A protein surface rich in carboxylates poses a chemical problem: a binder must displace water from charged groups and compensate with hydrogen bonds, salt bridges or close packing. The site considered here, on D-ribose pyranase from Bacillales, combined acidic helices with strands and loops bearing aromatic and aliphatic side chains. The binder was an antibody Fv.

Target sequence: MKKAGILHPEMSHLVASLGHTDYVVLGDKGYPVPDHTKRIDLGITEDLPTVLQVLKVIETEFTIDRMIVTEEMLDISPERYKVLQQSYPNILFEKVTHQEFKELTNHSKGIIKTGDTCPYANMIIVSG

Starting design: VH: QVQLVQSGAEVKKPGSSVKVSCKASGGTLSNQSKSWVRQAPGQGLEYLGWIAAFPGSPKYNEKFKGRVTITADKSTSTAYMELSSLRSEDTAVYYCARPPATTPSDEGVNYWGQGTMVTVSS VL: DVVMTQSPLSLPVTLGQPASISCRSSQSLVDDYGESSLYWFQQRPGQSPRRLIYKASNRASGVPDRFSGSGSGTDFTLKISRVEAEDVGVYYCMQGFSSPPTFGQGTKLEIK

In silico complex, binder last:
């Protein structure tokens, strides 16, 4: 029986399949998932899980090259961005607009959809 | 102090190409997307396209697809916009910028380059 | 493409008086979070544009509180409560909802 790490079979497979420069999207509750993108729905209810909780689970599974967040996170949800900077002080954060973020999603390896209620909490995690 | 510095003005003949550079100096500008916008004399603003540092694949306004090429050189923190098959209507000031949604809340500055005048005349 | 229509295109204002600029989009700009992806920029003579308002109603850092934005969906307004000499320039609305981003025609504000 698996005791630790990612216990969700589809999420474990997705993360294990990431090659160098592949990326996944961690989506908040409000983030629309494109029809043709691999989708893993983890949201049980509001804020369960959050994007931060999912990120904490996956952070040990591979080397993170960078994280991509939105300008709108900095504008509308600045406290979330400060938590990320404090928790990941050595990670490169690239900023794009929400529209650009949605364009990048089309080439991701998959989207892990959470129950996070923080607006613009979406993140791209790039495998190193 | 963080800045976007663009290459100098150019005078071009119809049918030729122009390549405008935009160099980021200092700070975190190298890890942010760059947009290209132009302004014809006495006219409004028109979007050309953008490029993110990762994955480095540009996106274009369909109006200019096939004539515009946007690239980035991470080692020099420089983005480039090349416009080919120039016409007189391409006479404009060309700006590089952080995306229009950019706020200076954490970093204090809206970043538009100083602009590059491109004049297309026979 | 989303068409952005500004009115008026020319706005002479007496110093110290209010000013109002309208912007209308050809489609709703409401994004996934209920925010309208509408931005206002100011371009002073001989300068690059600078952002005044993001997401319809939020002032950018360093923008005086005499500037305010309002509206949602398709109809938006930029107001200046008391015009100062430094406010001379061209004002643009822009949508960031749909690719490509598009701008209004601009409104030239002048002191009469």
């Amino acid at each position: 029986m698996k005791k630790a790490g990612i216990l969700h079979p589809e999420m474990s497979h997705l993360v294990a399949s990431l090659g160098h420069t592949d990326y996944v999207v961690l989506g908040d509750k409000g983030y629309p998932v494109p029809d043709h993108t691999k989708r893993i729905d983890l949201g049980i209810t509001e804020d369960l899980p959050t994007v931060l909780q999912v990120l904490k689970v996956i952070e040990t599974e591979f080397t993170i090259d960078r994280m991509i967040v939105t300008e709108e996170m900095l504008d509308i949800s600045p406290e979330r961005y400060k938590v990320l900077q404090q928790s990941y002080p050595n990670i490169l954060f690239e900023k794009v607009t929400h529209q650009e973020f949605k364009e990048l999603t089309n080439h991701s390896k998959g989207i892990i959809k959470t129950g996070d209620t923080c607006p613009y909490a979406n993140m791209i995690i790039v495998s190193g | 102090q963080v800045q976007l510095v663009q290459s100098g003005a150019e005078v071009k003949k119809p049918g030729s190409s122009v390549k405008v550079s935009c160099k980021a100096s200092g700070g975190t500008l190298s890890n942010q997307s760059k947009s290209w916008v132009r302004q014809a004399p006495g006219q409004g603003l028109e979007y050309l396209g953008w490029i993110a540092a990762f994955p480095g694949s540009p996106k274009y306004n369909e109006k200019f697809k096939g004539r515009v090429t946007i690239t980035a050189d991470k080692s020099t923190s420089t983005a480039y916009m090349e416009l080919s098959s120039l016409r007189s209507e391409d006479t404009a000031v060309y700006y590089c910028a952080r995306p229009p949604a950019t706020t200076p809340s954490d970093e204090g500055v809206n970043y538009w380059g100083q602009g590059t005048m491109v004049t297309v005349s026979s | 493409d989303v068409v952005m229509t500004q009115s008026p295109l020319s706005l002479p204002v007496t110093l110290g008086q209010p000013a109002s600029i309208s912007c209308r989009s050809s489609q709703s700009l409401v994004d996934d979070y209920g925010e309208s992806s509408l931005y206002w920029f100011q371009q002073r003579p001989g300068q690059s544009p600078r952002r005044l308002i993001y997401k319809a109603s939020n002032r950018a850092s360093g923008v005086p509180d005499r500037f305010s934005g309002s509206g949602s969906g398709t109809d938006f307004t930029l107001k200046i409560s008391r015009v100062e000499a430094e406010d001379v320039g061209v004002y643009y609305c822009m949508q960031g909802f749909s690719s490509p981003p598009t701008f209004g025609q601009g409104t030239k504000l002048e002191i009469k």

All structures and outcomes were computed predictions, untested by experiment. Antibody residues are marked heavy or light and numbered sequentially along each chain; all other residues belong to the target.

## Trial 1: Heavy F54L

Introducing heavy F54L gave no appreciable shift in predicted binding. In CDR-H2, heavy Phe54 had rested against Thr21, Tyr23, Arg66 and Val126, with a backbone hydrogen bond to Glu94. Leucine lost that bond but settled among Tyr23, Ile68, Leu104 and Val126, perhaps an even exchange. The starting design remained the current lead.

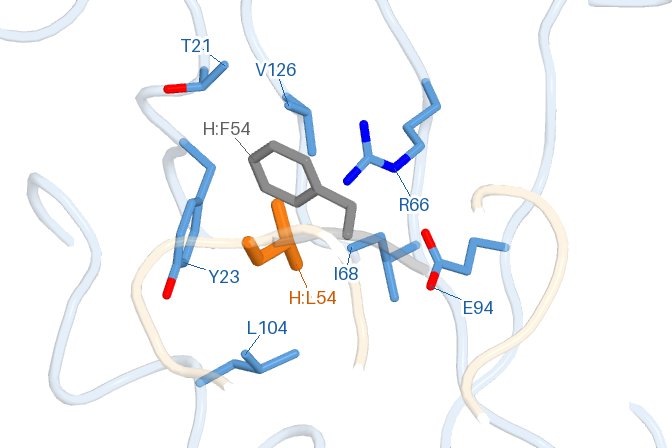
Heavy F54L, with the old side chain gray, the new one orange, and target residues including Tyr23, Arg66 and Val126 blue. Here and below, any dashes link polar atoms that lie close in one sampled model; the text counts only contacts that most of the models share.

## Trial 2: Heavy A101G

With heavy A101G, the modelled association seemed to hold. Heavy Ala101, in CDR-H3, had no consistent target partner, and glycine only grazed Glu71 and Asp75. The methyl group apparently mattered little, and the change was not kept.

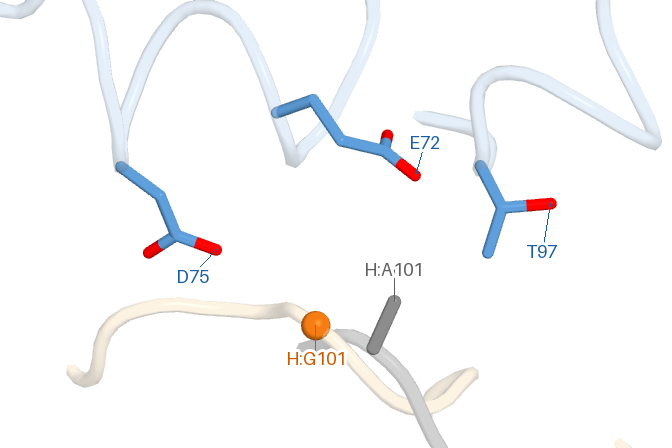
Heavy A101G with target Glu72, Asp75 and Thr97.

## Trial 3: Light Y33Q/S98G

Light Y33Q/S98G was predicted to weaken the complex. In CDR-L1, light Tyr33 had hydrogen-bonded to Asp28 and Asn122 while lying against Gly30, His98, Pro119 and Tyr120. Glutamine bonded to Asp28 and the Tyr120 backbone but gave up most of that packing. Light Gly98 lost the serine's glancing contact with Gln99. The missing ring seemed the likelier cause, although this trial did not separate the changes.

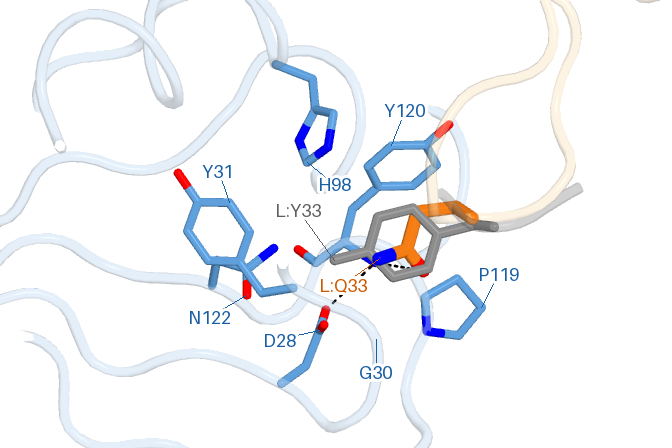
Light Y33Q with target Asp28, His98, Tyr120 and Asn122.

## Trial 4: Heavy R98K/light K55W

Introducing heavy R98K/light K55W brought a decline in predicted binding. Heavy Lys98 formed a salt bridge with Glu71, where arginine had made no lasting contact. Light Trp55 lay against Glu72, Asp75 and Ile76, but sacrificed the lysine's salt bridge to Glu72 and hydrogen bond to Tyr120. Removing a positive charge beside an acidic helix was plausibly costly, though either change could have contributed.

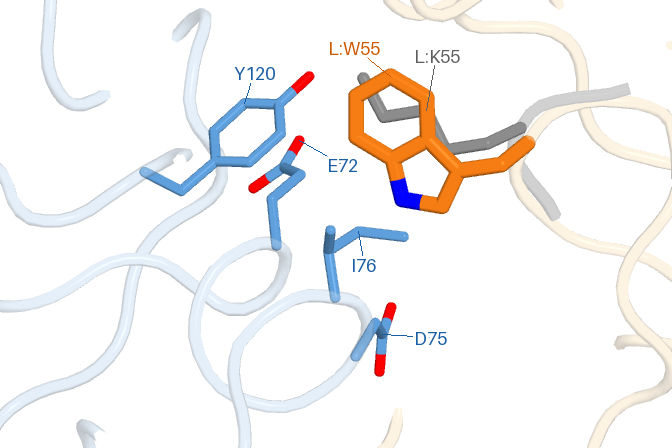
Light K55W with target Glu72, Asp75, Ile76 and Tyr120.

## Trial 5: Light Y33S

With light Y33S, the computed association seemed to deteriorate. Serine retained only packing against Tyr120, losing the hydrogen bonds to Asp28 and Asn122. Both side chains carry a hydroxyl, so tyrosine's advantage probably lay in the reach and broad surface of its ring.

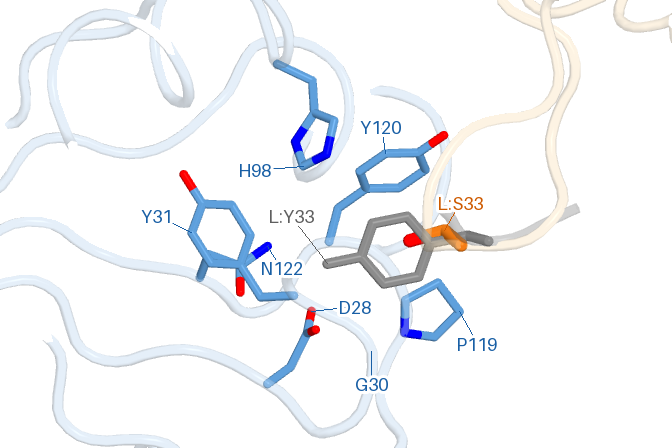
Light Y33S with target Asp28, Pro119, Tyr120 and Asn122.

## Trial 6: Light P101Y

Light P101Y was predicted to strengthen the complex, and the variant became the current lead. The CDR-L3 proline had made no regular contact, whereas tyrosine brushed Thr97, Gln99 and Glu100. The antibody also shifted: heavy Gln32 gained a hydrogen bond to Glu71 and heavy Arg98 a salt bridge to Glu100, while some packing against Tyr23, Lys95 and Leu104 disappeared. The benefit may therefore have been largely indirect.

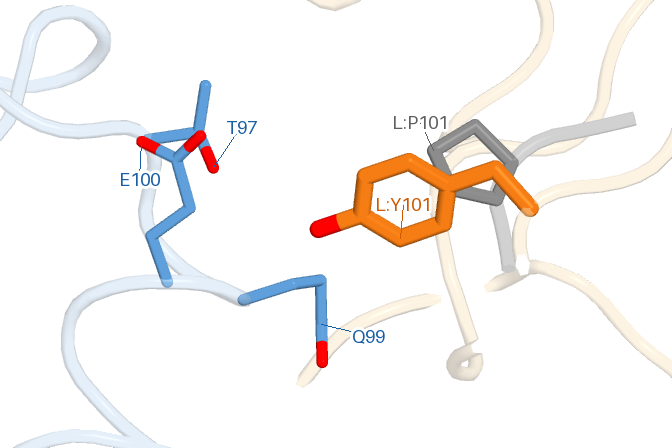
Light P101Y with target Thr97, Gln99 and Glu100.

## Trial 7: Heavy A52F/F54L

Introducing heavy A52F/F54L lowered predicted binding. Heavy Phe52 pressed against Leu104, which alanine had only skimmed, but heavy Leu54 retained just Arg66 as a partner. The recently gained links to Glu71 and Glu100 also vanished. Because F54L alone had been tolerated in the starting design, the added bulk at heavy position 52, or the combination, was the more plausible cause.

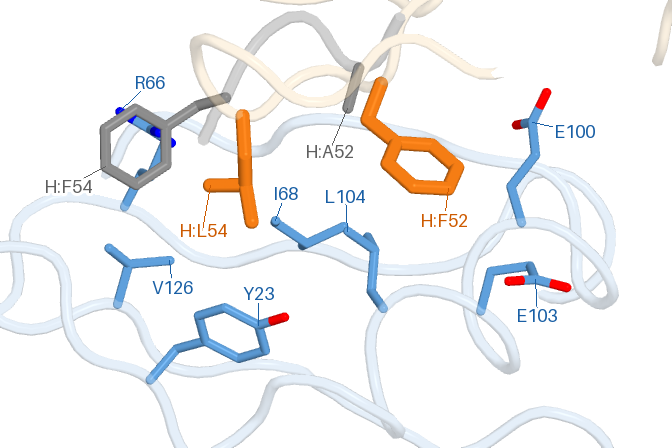
Heavy A52F/F54L with target Tyr23, Arg66, Leu104 and Val126.

## Trial 8: Heavy T102V

With heavy T102V, the modelled association appeared steady. Valine, similar to threonine in shape, preserved this CDR-H3 residue's backbone hydrogen bond to Glu71 and added packing against Glu71, Glu72 and Asp75. The hydroxyl seemed dispensable, but the extra contact brought no clear benefit, so threonine stayed.

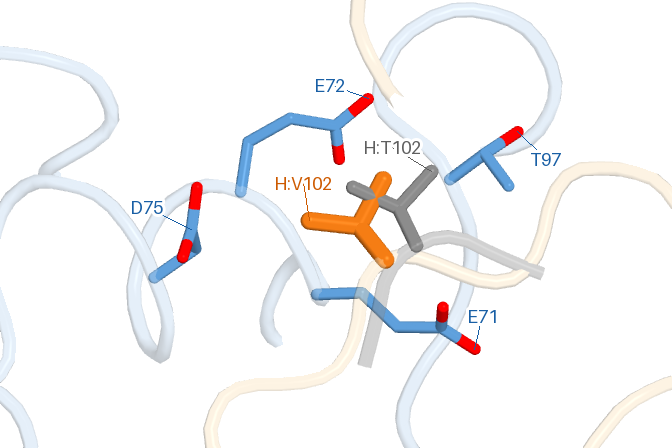
Heavy T102V with target Glu71, Glu72 and Asp75.

## Trial 9: Light D32G

Light D32G was predicted to weaken the complex severely. In CDR-L1, light Asp32 had combined packing against Pro32, a hydrogen bond to His98 and a salt bridge with Lys102. The variant could not be placed reliably on the target, so its contacts were unknown. Removing the side chain presumably removed a polar anchor, and glycine may also have loosened the loop.

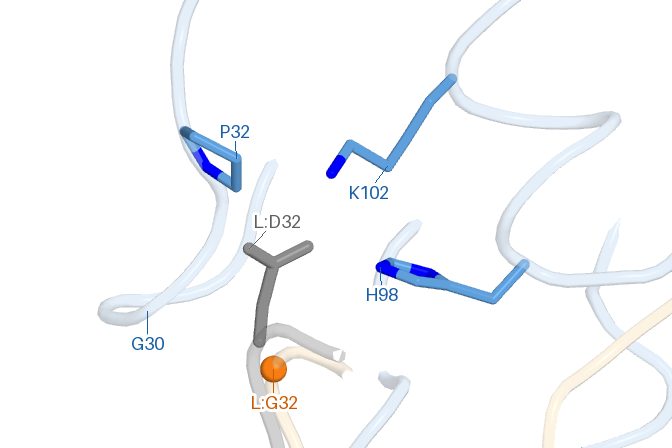
Light D32G, superimposed on the earlier design's pose, with target Pro32, His98 and Lys102.

## Trial 10: Heavy W50K

Introducing heavy W50K produced a decline in computed binding. The CDR-H2 tryptophan had lain against Glu100 and Glu103. Lysine made a salt bridge with Glu100, but the antibody moved, losing hydrogen bonds that included heavy Ser33 to Glu100 and heavy Gln32 to Glu71. A complementary charge apparently could not replace the broad indole ring and the arrangement it supported.

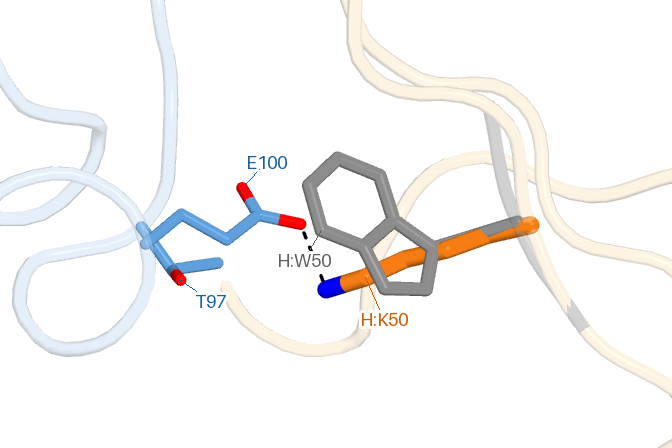
Heavy W50K, with the old binder superimposed on the new pose, beside target Thr97 and Glu100.

## Trial 11: Heavy F54L/T102V

Heavy F54L/T102V was predicted to leave the strength of the complex essentially unchanged. Heavy Leu54 again traded Thr21, Arg66 and Glu94 for a hydrophobic patch of Tyr23, Ile68 and Leu104, keeping Val126. Heavy Val102 maintained the backbone bond to Glu71 and added packing along that helix. Individually neutral changes thus stayed neutral together, and neither was adopted.

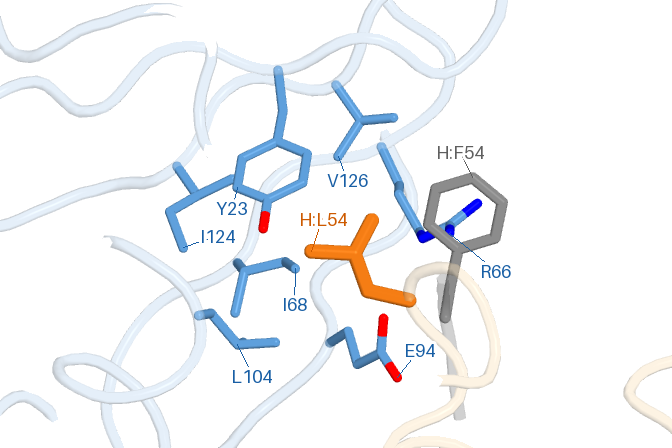
Heavy F54L with target Tyr23, Ile68, Leu104 and Val126.

## Trial 12: Light D32I

Introducing light D32I caused a steep fall in predicted binding, and again no dependable bound arrangement emerged. Isoleucine offered bulk but could not reproduce aspartate's bonds to His98 and Lys102. Taken with the glycine result, this pointed to loss of the carboxylate more than to loop flexibility.

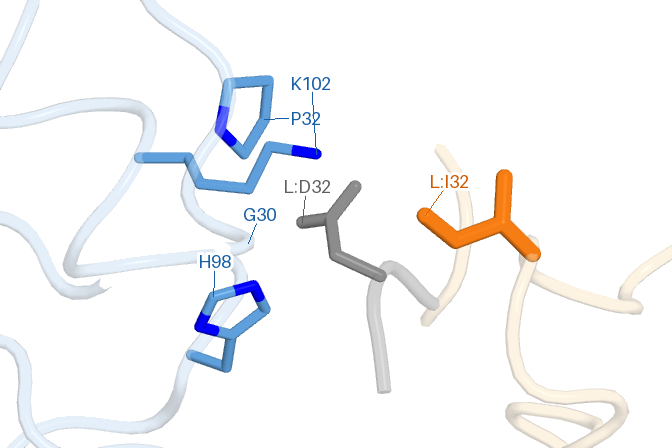
Light D32I, superimposed on the earlier design's pose, with target Pro32, His98 and Lys102.

## Trial 13: Heavy S33I

With heavy S33I, the modelled association deteriorated sharply. Heavy Ser33, in CDR-H1, had hydrogen-bonded to Glu100, whereas isoleucine found no stable partner. The links from heavy Arg98 to Glu100 and heavy Gln32 to Glu71 were lost too, suggesting that the small hydroxyl-bearing side chain supported a wider polar network.

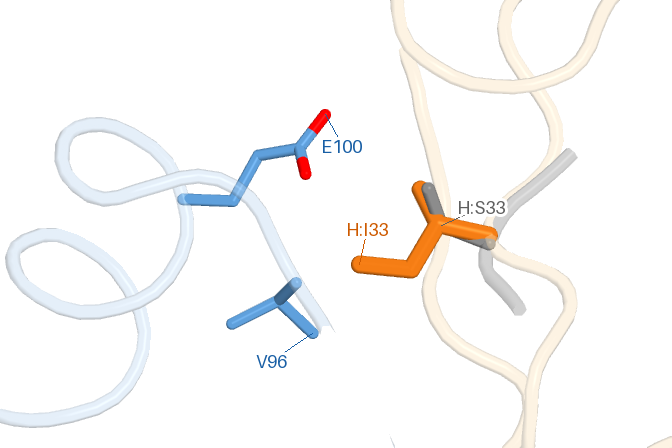
Heavy S33I with target Val96 and Glu100.

## Trial 14: Light E35Q/S98Q

Light E35Q/S98Q was predicted to strengthen the complex, and both changes entered the current lead. Light Gln35 lay against Tyr120 just as glutamate had, and light position 98 had no persistent contact before or after. Elsewhere, heavy Phe54 gained packing against Tyr23 and Ile68, while backbone bonds to Glu94 were lost. Removing a negative charge near an acidic surface may have helped, but the contacts offered no clear explanation, and neither change was tested alone.

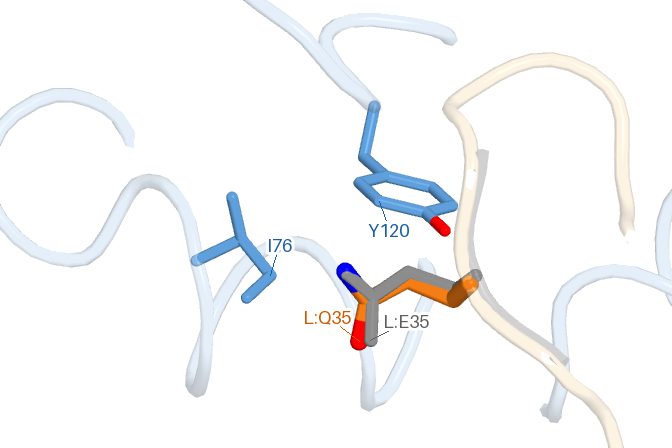
Light E35Q with target Ile76 and Tyr120.

## Trial 15: Heavy E107Y

Introducing heavy E107Y reduced predicted binding. Heavy Glu107, in CDR-H3, had lacked a regular partner, and tyrosine reached Pro78. However, the antibody shifted, gaining contacts around Leu92 to Lys95 while heavy Gln32 and heavy Arg98 released Glu71, and heavy Ser33 released Glu100. These losses probably outweighed the new contacts and any benefit of removing a negative charge.

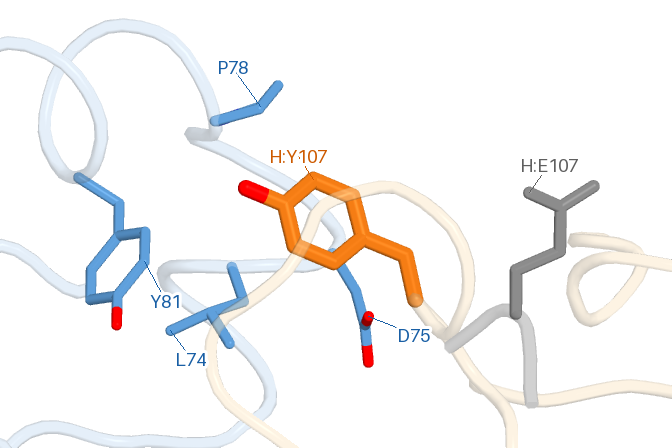
Heavy E107Y, with the old binder superimposed on the new pose, beside target Asp75, Pro78 and Tyr81.

## The resulting design

The best design came from trial 14 and carried light E35Q/S98Q/P101Y. Its predicted binding was far better than that of the starting design, and its interface was modelled with confidence.

Final design: VH: QVQLVQSGAEVKKPGSSVKVSCKASGGTLSNQSKSWVRQAPGQGLEYLGWIAAFPGSPKYNEKFKGRVTITADKSTSTAYMELSSLRSEDTAVYYCARPPATTPSDEGVNYWGQGTMVTVSS VL: DVVMTQSPLSLPVTLGQPASISCRSSQSLVDDYGQSSLYWFQQRPGQSPRRLIYKASNRASGVPDRFSGSGSGTDFTLKISRVEAEDVGVYYCMQGFQSPYTFGQGTKLEIK

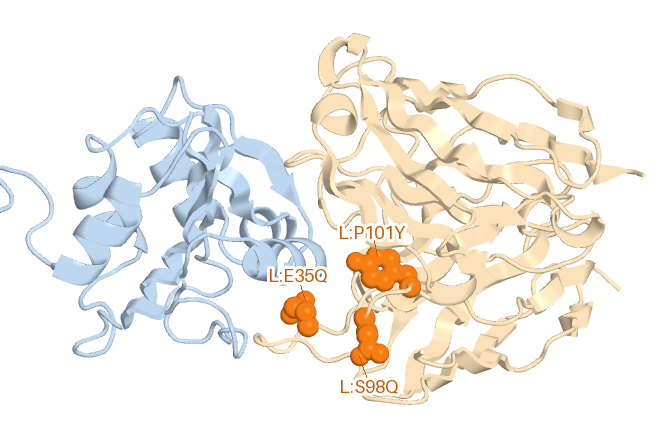
The final complex, with the target pale blue, the binder pale orange, and side chains that differ from the start as orange spheres.

The predictions favored a binder anchored by well-placed polar groups. The most sensitive were a carboxylate at light position 32, facing His98 and Lys102, and a small hydrogen-bonding side chain at heavy position 33, facing Glu100. Heavy Gln32 and heavy Arg98 completed a network around Glu71 and Glu100 that was disrupted in several poorer variants.

Aromatic rings were favored at light position 33, between Asp28 and Tyr120, at heavy position 50 against Glu100, and at light position 101 beside Gln99. Paired changes gave less direct support for lysine at light position 55, near Glu72, and glutamine at light positions 35 and 98. The heavy chain accepted phenylalanine or leucine at position 54, alanine or glycine at 101, and threonine or valine at 102.

The predictions argued against stripping the polar anchors, exchanging the rings of light Tyr33 or heavy Trp50 for nonaromatic side chains, and adding a salt bridge or bulky contact at the expense of the network around Glu71 and Glu100.